# An antibody Fv against a Sphingomonas HTH HARE-type domain

The surface our antibody covers is a patch of largely nonpolar helix, bordered by loops, a short strand and the C-terminal tail. It belongs to an HTH HARE-type domain-containing protein from Sphingomonas sp. Leaf208.

Here is the target: MLDGCGTDNRNDLLIIAIEALLESGKYTGRDIVSAAVALGFKASHAGAILNANRGGNPARHRWQRGVEGVYYLHPVKMAA

And here is the starting Fv: VH: QVQLQQPGTDLVKPGASVKLSCKASGYTSFFAIGHWVKQRPGQGLEWIGNIIPYFGFINQNEKFKNKATLTVDKSSSTAYMHLSSLTSEDSAVYYCAISRRGSIYWGQGTTLTVSS VL: DIVMTQSQKFMSTSVGDRVSVTCKASQNIYNDLAWYQQKPGQSPKALIYSATYRYSGVPDRFTGSGSGTDFTLTISDVQSEDLTEYFCEQHPFGSSTFGGGTKLEIK

A model of the two together, with the target as the first chain:
Amino acid sequence: MLDGCGTDNRNDLLIIAIEALLESGKYTGRDIVSAAVALGFKASHAGAILNANRGGNPARHRWQRGVEGVYYLHPVKMAA
Amino acid sequence: QVQLQQPGTDLVKPGASVKLSCKASGYTSFFAIGHWVKQRPGQGLEWIGNIIPYFGFINQNEKFKNKATLTVDKSSSTAYMHLSSLTSEDSAVYYCAISRRGSIYWGQGTTLTVSS
Amino acid sequence: DIVMTQSQKFMSTSVGDRVSVTCKASQNIYNDLAWYQQKPGQSPKALIYSATYRYSGVPDRFTGSGSGTDFTLTISDVQSEDLTEYFCEQHPFGSSTFGGGTKLEIK
């Protein structure tokens, strides 16, 4: 199911999946956890990863929770 | 190198349907997002929708909900957009694009002409 | 829906000048904005992502600035090949909307 993404680490796989979702649209935490469960992750695991990477510091965090609980990605420096 | 191949033109009659294609090559990311964009002559760009092939998730502009259907064939790395009940308002260049954080690649566009 | 407004449809400039193209969002979009260049008959070319970051291969004379609702693409030392059209886009890949475009013309 998640084969071919370049990692065996389930935390990394979940991070990559969440980033792709947030690039594609506007999602609440509930939407994100539901999508992760559909991919075969436990809801508690998805919730923990979502929360652990949330915050206002783009150097330390991957995303933030905005208005009405909609998540947004922090910018990523593009590879040269 | 990532390349997106679209047919250059398509000519169809009003009331018909058409299935536009976008074939990706040189691409390796599983979580890439496929996009479709419309541009009528002399006008700006309109986002039609996107699809995440790995999840099977589709987001679509409500304006196009009953006009466009987005699909992907993962085995051939080809995205499709089916446009139904064509009118002259559907005459436009249709671009596909593919993205992943930090990168975006555009097709050259298909010019669709809906003419009696 | 978020409306993106480029108030100047046409702007006149000269080679070597500095010109700024503006884009205004109808609500706070943080830094989730891209700038594109489009020459006639061609697909869009991405210039700026996340309001201020240049894509690889984009000349240094292109600079993005702003956040929130007011965004600017500045072209210093304008070249003849820069005399074309520029669009902004909010949330470039999902539920996105584009500005109406600004065409730069030779003075």

All the structures and binding effects we discuss are computed, not measured. Numbering is sequential along each chain. Antibody residues carry VH or VL, and unlabelled residues are the target's. We compare each design with the baseline, the best design so far.

## VH asparagine 50 to serine, VL serine 50 to glycine, VL serine 95 to phenylalanine

This design is predicted to diminish binding, so we keep the starting Fv. There, VH Asn50 in CDR-H2 hydrogen-bonds to the Ser24 backbone, VL Ser50 rests against Pro75, and VL Ser95 grazes Lys26. Shortening the first two could remove useful contacts, but the mutant has no reliable modelled position to inspect.

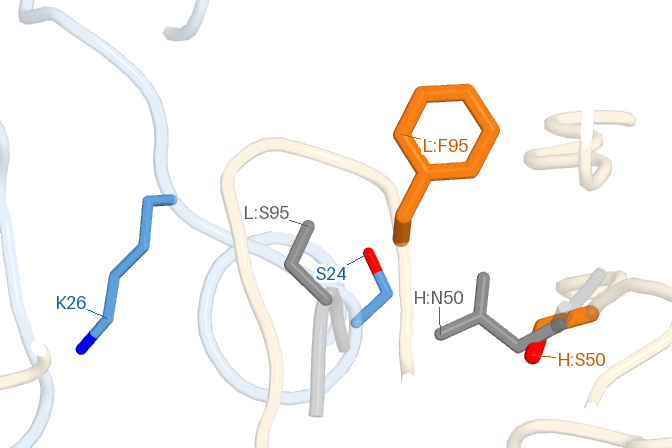
VH asparagine 50 to serine and VL serine 95 to phenylalanine near Ser24 and Lys26, with old side chains gray, new ones orange and target residues blue. Only one of the repeated predictions is pictured each time, with dashes for its possible hydrogen bonds; a bond that most other predictions lack is treated as absent in the text.

## VH isoleucine 52 to leucine, VL aspartate 32 to tyrosine

The pair is predicted to boost binding and becomes the baseline. VH Leu52 keeps the contacts with Leu21 and Ser24. In CDR-L1, VL Asp32 had no consistent partner, whereas tyrosine lies against Tyr72 and Leu73 and hydrogen-bonds to the Leu73 backbone. That longer reach is the likelier explanation, though neither mutation is tested alone.

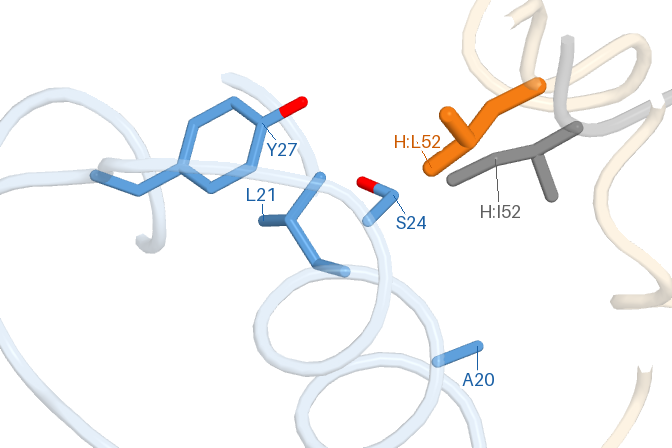
VH isoleucine 52 to leucine, with Ala20, Leu21, Ser24 and Tyr27.

## VH leucine 52 to lysine, VH phenylalanine 55 to leucine, VL proline 92 to glutamine

Here the mutations are predicted to diminish binding sharply. In the baseline, both CDR-H2 residues touch Leu21, and VL Pro92 meets Glu23 and Ser24. Burying lysine's charge on a greasy helix is plausibly costly, but the new complex is too uncertain to tell.

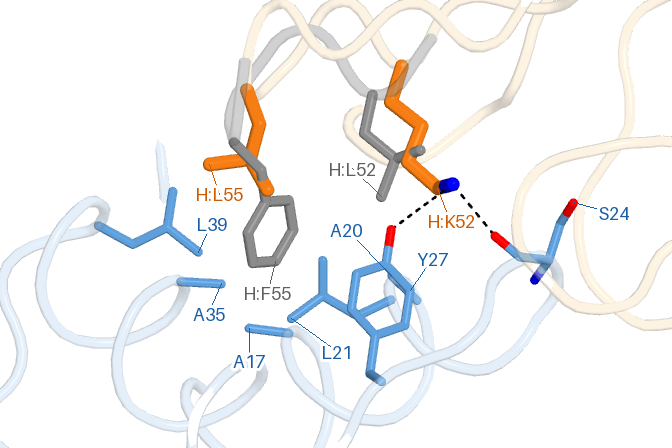
VH leucine 52 to lysine and phenylalanine 55 to leucine, around Ala17, Leu21 and Leu39.

## VH phenylalanine 31 to proline, VH phenylalanine 55 to leucine, VL tyrosine 32 to phenylalanine

This combination is expected to diminish binding. VH Phe31 in CDR-H1 spans Cys5, Ile16, Ala17, Ala20 and Leu39, while proline reaches only Ile16. VH Leu55 stays on the nonpolar patch, trading Ala35 for Leu2. VL Phe32 keeps Tyr72 but, lacking a hydroxyl, loses the bond to Leu73. Either the reduced coverage or the missing bond could matter.

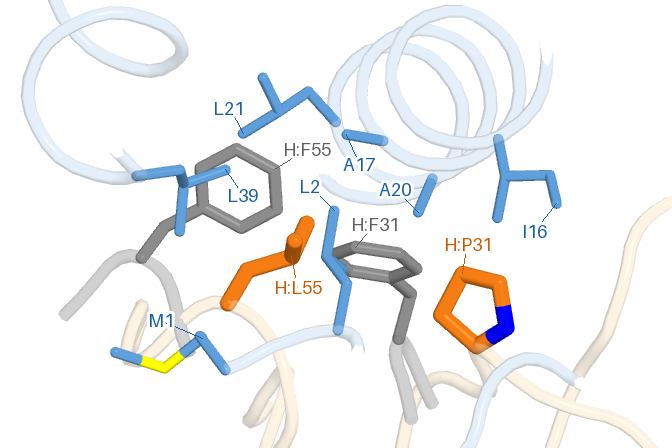
VH phenylalanine 31 to proline and phenylalanine 55 to leucine, near Ile16, Ala17 and Leu39.

## VH threonine 28 to asparagine, VH tyrosine 54 to methionine, VH phenylalanine 55 to leucine

Together these are predicted to boost binding, and we carry all three forward. VH Tyr54 only brushed Leu39, but flexible methionine settles among Ala17, Ala20, Leu21 and Leu39. VH Leu55 cedes Ala17 and Leu21 and covers Ala35, Ala38 and Leu39, so the neighbours seem to share the patch. VH Asn28 adds a bond to the Gly4 backbone where threonine had no steady contact.

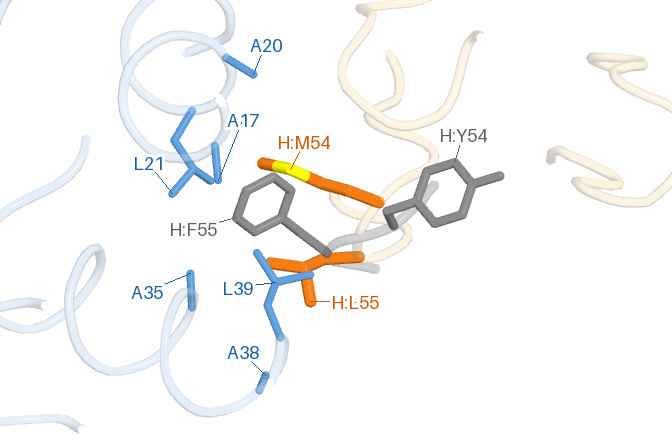
VH tyrosine 54 to methionine and phenylalanine 55 to leucine, with Ala17, Leu21, Ala38 and Leu39.

## VH asparagine 50 to leucine, VH methionine 54 to tyrosine, VL asparagine 31 to valine

We find these are predicted to diminish binding greatly. VH Leu50 touches Ser24 but cannot make asparagine's hydrogen bond, and VH Tyr54 gives up methionine's seat, merely skimming Met1 and Leu39. VL Val31 sits more firmly against Pro75, apparently too little compensation.

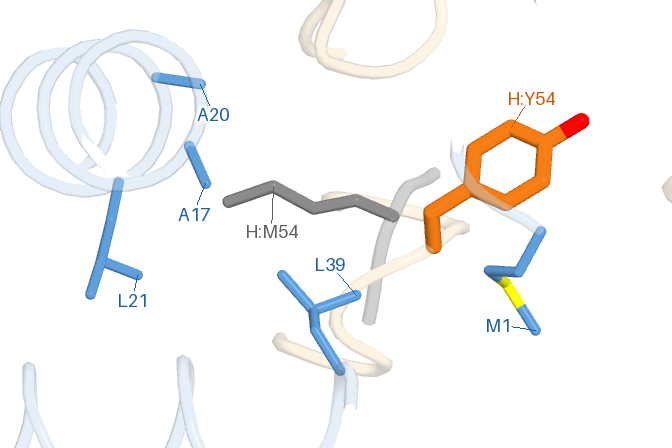
VH methionine 54 to tyrosine, with Met1, Ala17, Leu21 and Leu39.

## VH asparagine 28 to serine, VL tyrosine 32 to lysine

The pair is predicted to diminish binding steeply. VH Ser28 loses the bond to Gly4, and VL Lys32 lies along Tyr72 without bonding to Leu73. VH Met54 also leaves Ala17, Ala20 and Leu21, so the cost may extend beyond the mutated positions.

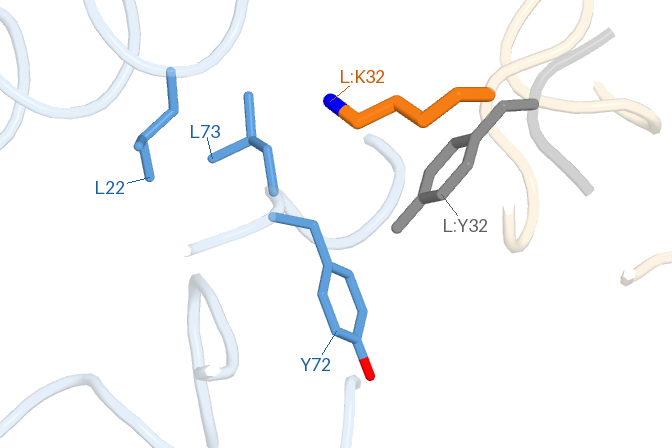
VL tyrosine 32 to lysine, beside Leu22, Tyr72 and Leu73.

## VH isoleucine 33 to valine, VL phenylalanine 93 to glycine

Predicted binding holds about level, and the baseline stays. VH Val33 in CDR-H1, one carbon smaller, still meets Glu23 and Ser24, while VH Ser99 gains a hydrogen bond to Glu23. Glycine removes the CDR-L3 ring from Lys26, a contact that may be dispensable or offset by that gain.

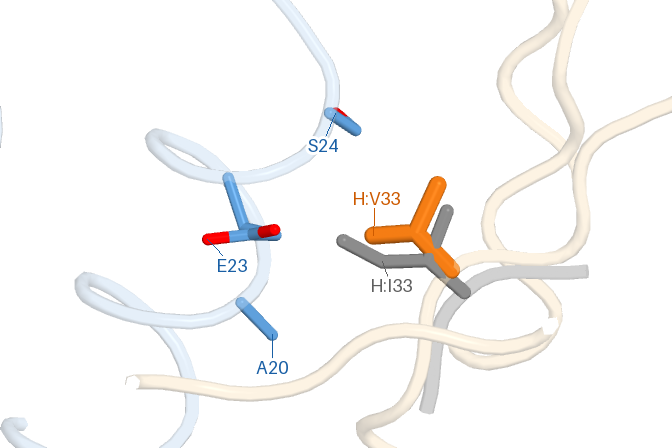
VH isoleucine 33 to valine, with Ala20, Glu23 and Ser24.

## VH isoleucine 33 to valine, VL proline 92 to tyrosine

This design is expected to leave binding much as it is, and we set it aside. VH Val33 keeps the same partners, again alongside the VH Ser99 bond. VL Pro92 only grazed Glu23 and Ser24, and tyrosine finds no lasting contact, so little seems to be at stake.

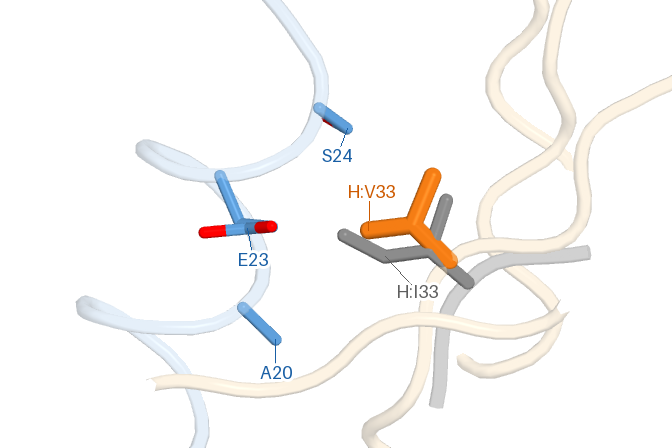
VH isoleucine 33 to valine, facing Glu23 and Ser24.

## VH arginine 101 to valine, VL serine 56 to tyrosine, VL proline 92 to glycine

These mutations are predicted to diminish binding severely. VH Arg101 in CDR-H3 forms a salt bridge with Glu19 and bonds to the His74 backbone. Short, uncharged valine does neither, though it contacts Glu23 and Val76. VL Tyr56 reaches Ala80 and VL Gly92 makes a backbone bond with Lys26, but these gains seem outweighed.

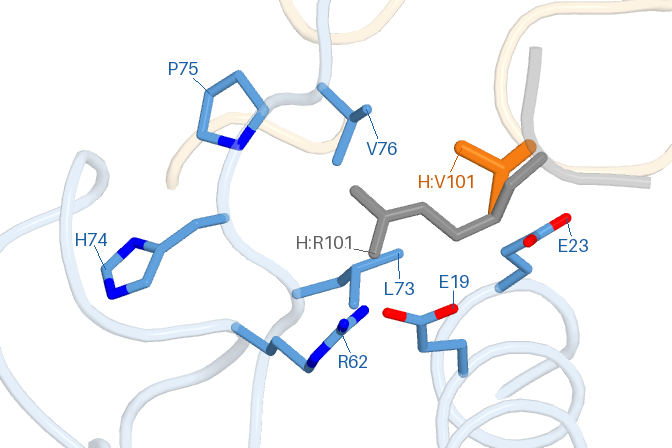
VH arginine 101 to valine, among Glu19, Glu23, His74 and Val76.

## VH leucine 55 to tryptophan, VH glycine 102 to alanine, VL serine 56 to lysine

This set is predicted to diminish binding. VH Trp55 extends onto Ala17 and Leu21 and bonds to the Ala35 backbone, but VH Met54 loses Ala17 and Ala20, suggesting crowding. VH Ala102 firms up a faint contact with Met78, while VL Lys56 loses one. Notice that extra contacts at one position can coincide with losses next door.

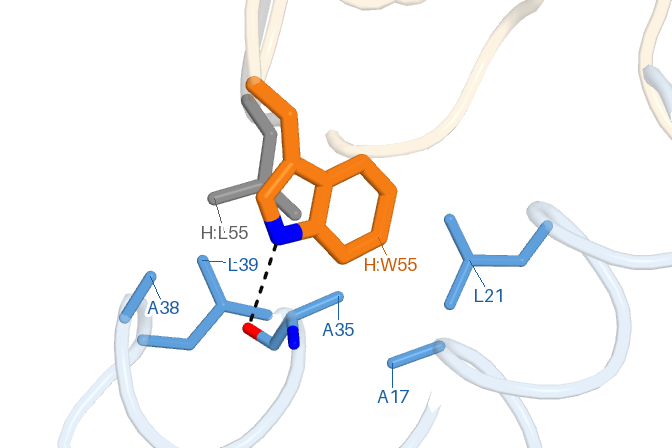
VH leucine 55 to tryptophan, with Ala17, Leu21, Ala35 and Leu39.

## VH phenylalanine 30 to tryptophan, VL tyrosine 49 to leucine, VL glycine 94 to phenylalanine

The model has these diminishing binding by a wide margin. VH Trp30 keeps Met1 and Leu2 but loses Leu39. In the framework, VL Leu49 scarcely reaches Met78, which tyrosine's ring lay against. VL Phe94 adds packing on Gly25 and Lys26, yet VH Met54 slips from Ala20 and Leu21. We cannot single out a cause.

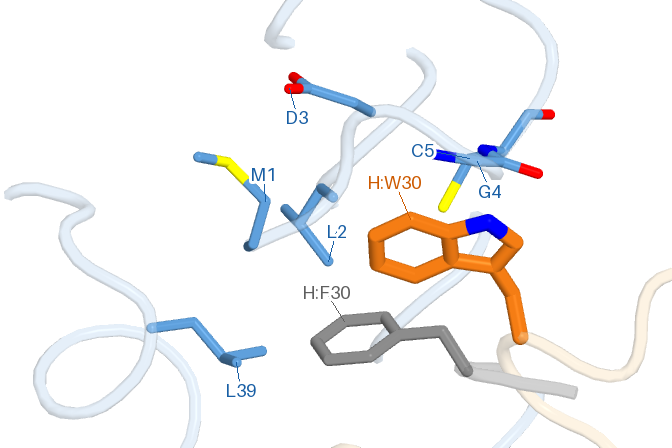
VH phenylalanine 30 to tryptophan, near Met1, Leu2 and Leu39.

## VH isoleucine 33 to valine, VH serine 103 to arginine, VL histidine 91 to tyrosine

This trio is predicted to boost binding and becomes our baseline. VH Ser103 in CDR-H3 had no regular partner, but arginine stretches along Met78 and bonds to the Ala79 backbone. VH Val33 keeps its contacts, with the VH Ser99 bond appearing again, and neither residue at VL 91 engages the target steadily. The added hold on the tail is a plausible reason, though not isolated.

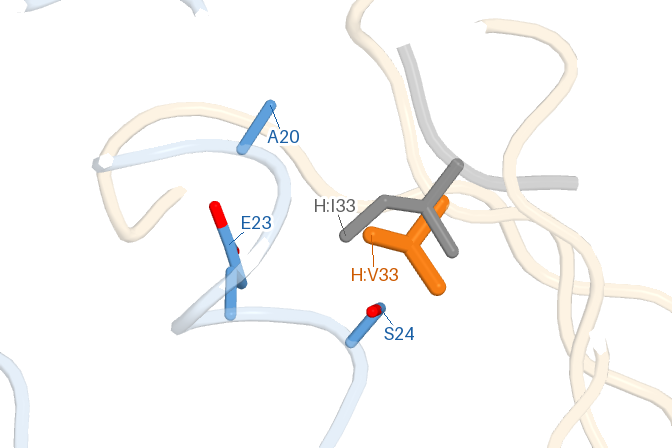
VH isoleucine 33 to valine, alongside Ala20, Glu23 and Ser24.

## VH methionine 54 to phenylalanine, VL tyrosine 53 to methionine

The two are expected to diminish binding strongly. VH Phe54 touches Ala20 and Leu39 but abandons Ala17 and Leu21, while VL Met53 in CDR-L2 preserves the Pro75 contact. As with tyrosine at VH 54, a rigid ring seems to fit less well than methionine.

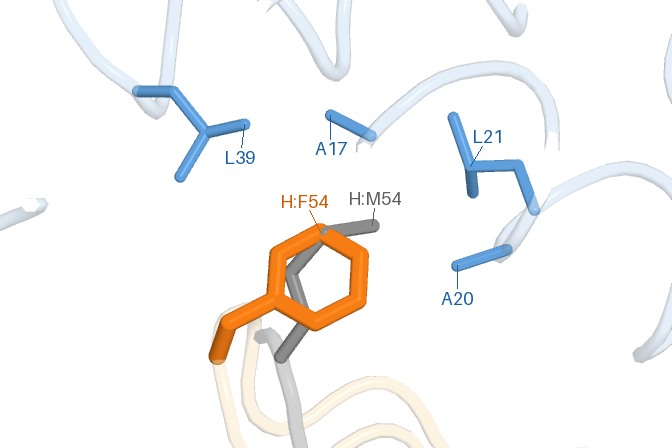
VH methionine 54 to phenylalanine, with Ala17, Ala20, Leu21 and Leu39.

## VH leucine 52 to isoleucine, VH phenylalanine 57 to tyrosine

Conservative as they look, these are predicted to diminish binding sharply. VH Ile52 retains Ala20, Leu21 and Ser24. VH Tyr57 keeps Leu21 and Ala35 but loses Tyr27, and VH Phe31 leaves Ala17 and Ala20. Tight packing may be sensitive to branching or an added hydroxyl, though the contacts hardly explain so large a drop.

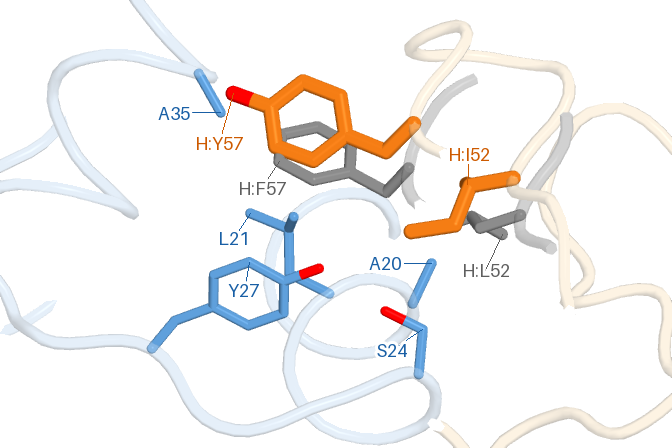
VH leucine 52 to isoleucine and phenylalanine 57 to tyrosine, near Leu21, Tyr27 and Ala35.

## VH serine 99 to lysine, VL tyrosine 30 to histidine

Predicted binding barely moves, so the baseline stands. VH Lys99 only brushes Glu23, losing serine's hydrogen bond without forming a salt bridge, and VH Arg101 loses its backbone bond there too. Neither residue at VL 30 makes steady contact. These bonds to Glu23 may therefore contribute little.

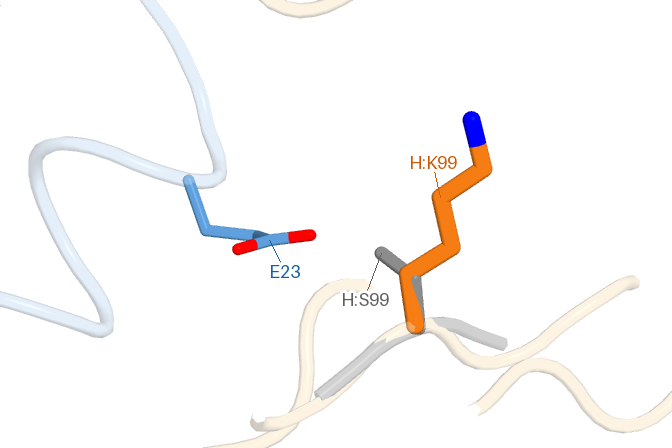
VH serine 99 to lysine, beside Glu23.

## What this target wants

Our best design carries VH Asn28, Val33, Leu52, Met54, Leu55 and Arg103, with VL Tyr32 and Tyr91. It has a confidently modelled interface and is predicted to bind far better than the starting Fv.

Its sequence is: VH: QVQLQQPGTDLVKPGASVKLSCKASGYNSFFAVGHWVKQRPGQGLEWIGNILPMLGFINQNEKFKNKATLTVDKSSSTAYMHLSSLTSEDSAVYYCAISRRGRIYWGQGTTLTVSS VL: DIVMTQSQKFMSTSVGDRVSVTCKASQNIYNYLAWYQQKPGQSPKALIYSATYRYSGVPDRFTGSGSGTDFTLTISDVQSEDLTEYFCEQYPFGSSTFGGGTKLEIK

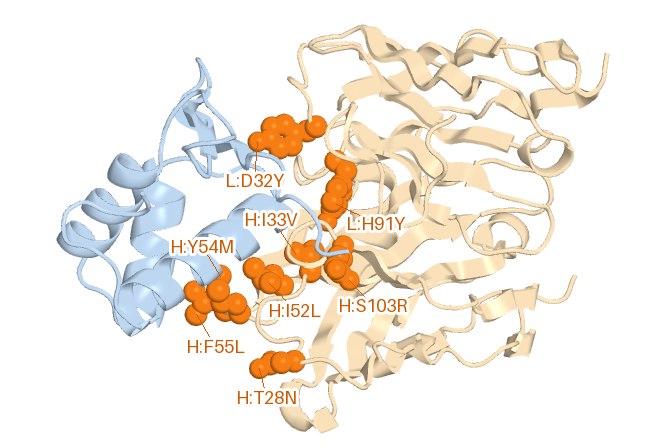
The whole final complex, with the target pale blue, the Fv pale orange and side chains that differ from the start as orange spheres.

The predictions favor fitted nonpolar side chains over the helical patch around Ala17, Leu21 and Leu39: phenylalanine at VH 31 and 57, leucine at VH 52 and 55, and flexible methionine at VH 54. Around it, they favor side chains that can hydrogen-bond to the target's backbone, with VH Asn50 at Ser24, VL Tyr32 at Leu73, and VL Tyr49 and VH Arg103 along the tail. Arginine also looks preferable at VH 101, although its salt bridge does not persist in the final model.

The predictions argue against charge at VH 52, proline at VH 31, rings at VH 54, tryptophan at VH 55 and giving up tyrosine at VL 32. VH 99, VL 30 and VL 93 seem more forgiving. Since every design changes several residues, each preference remains an inference.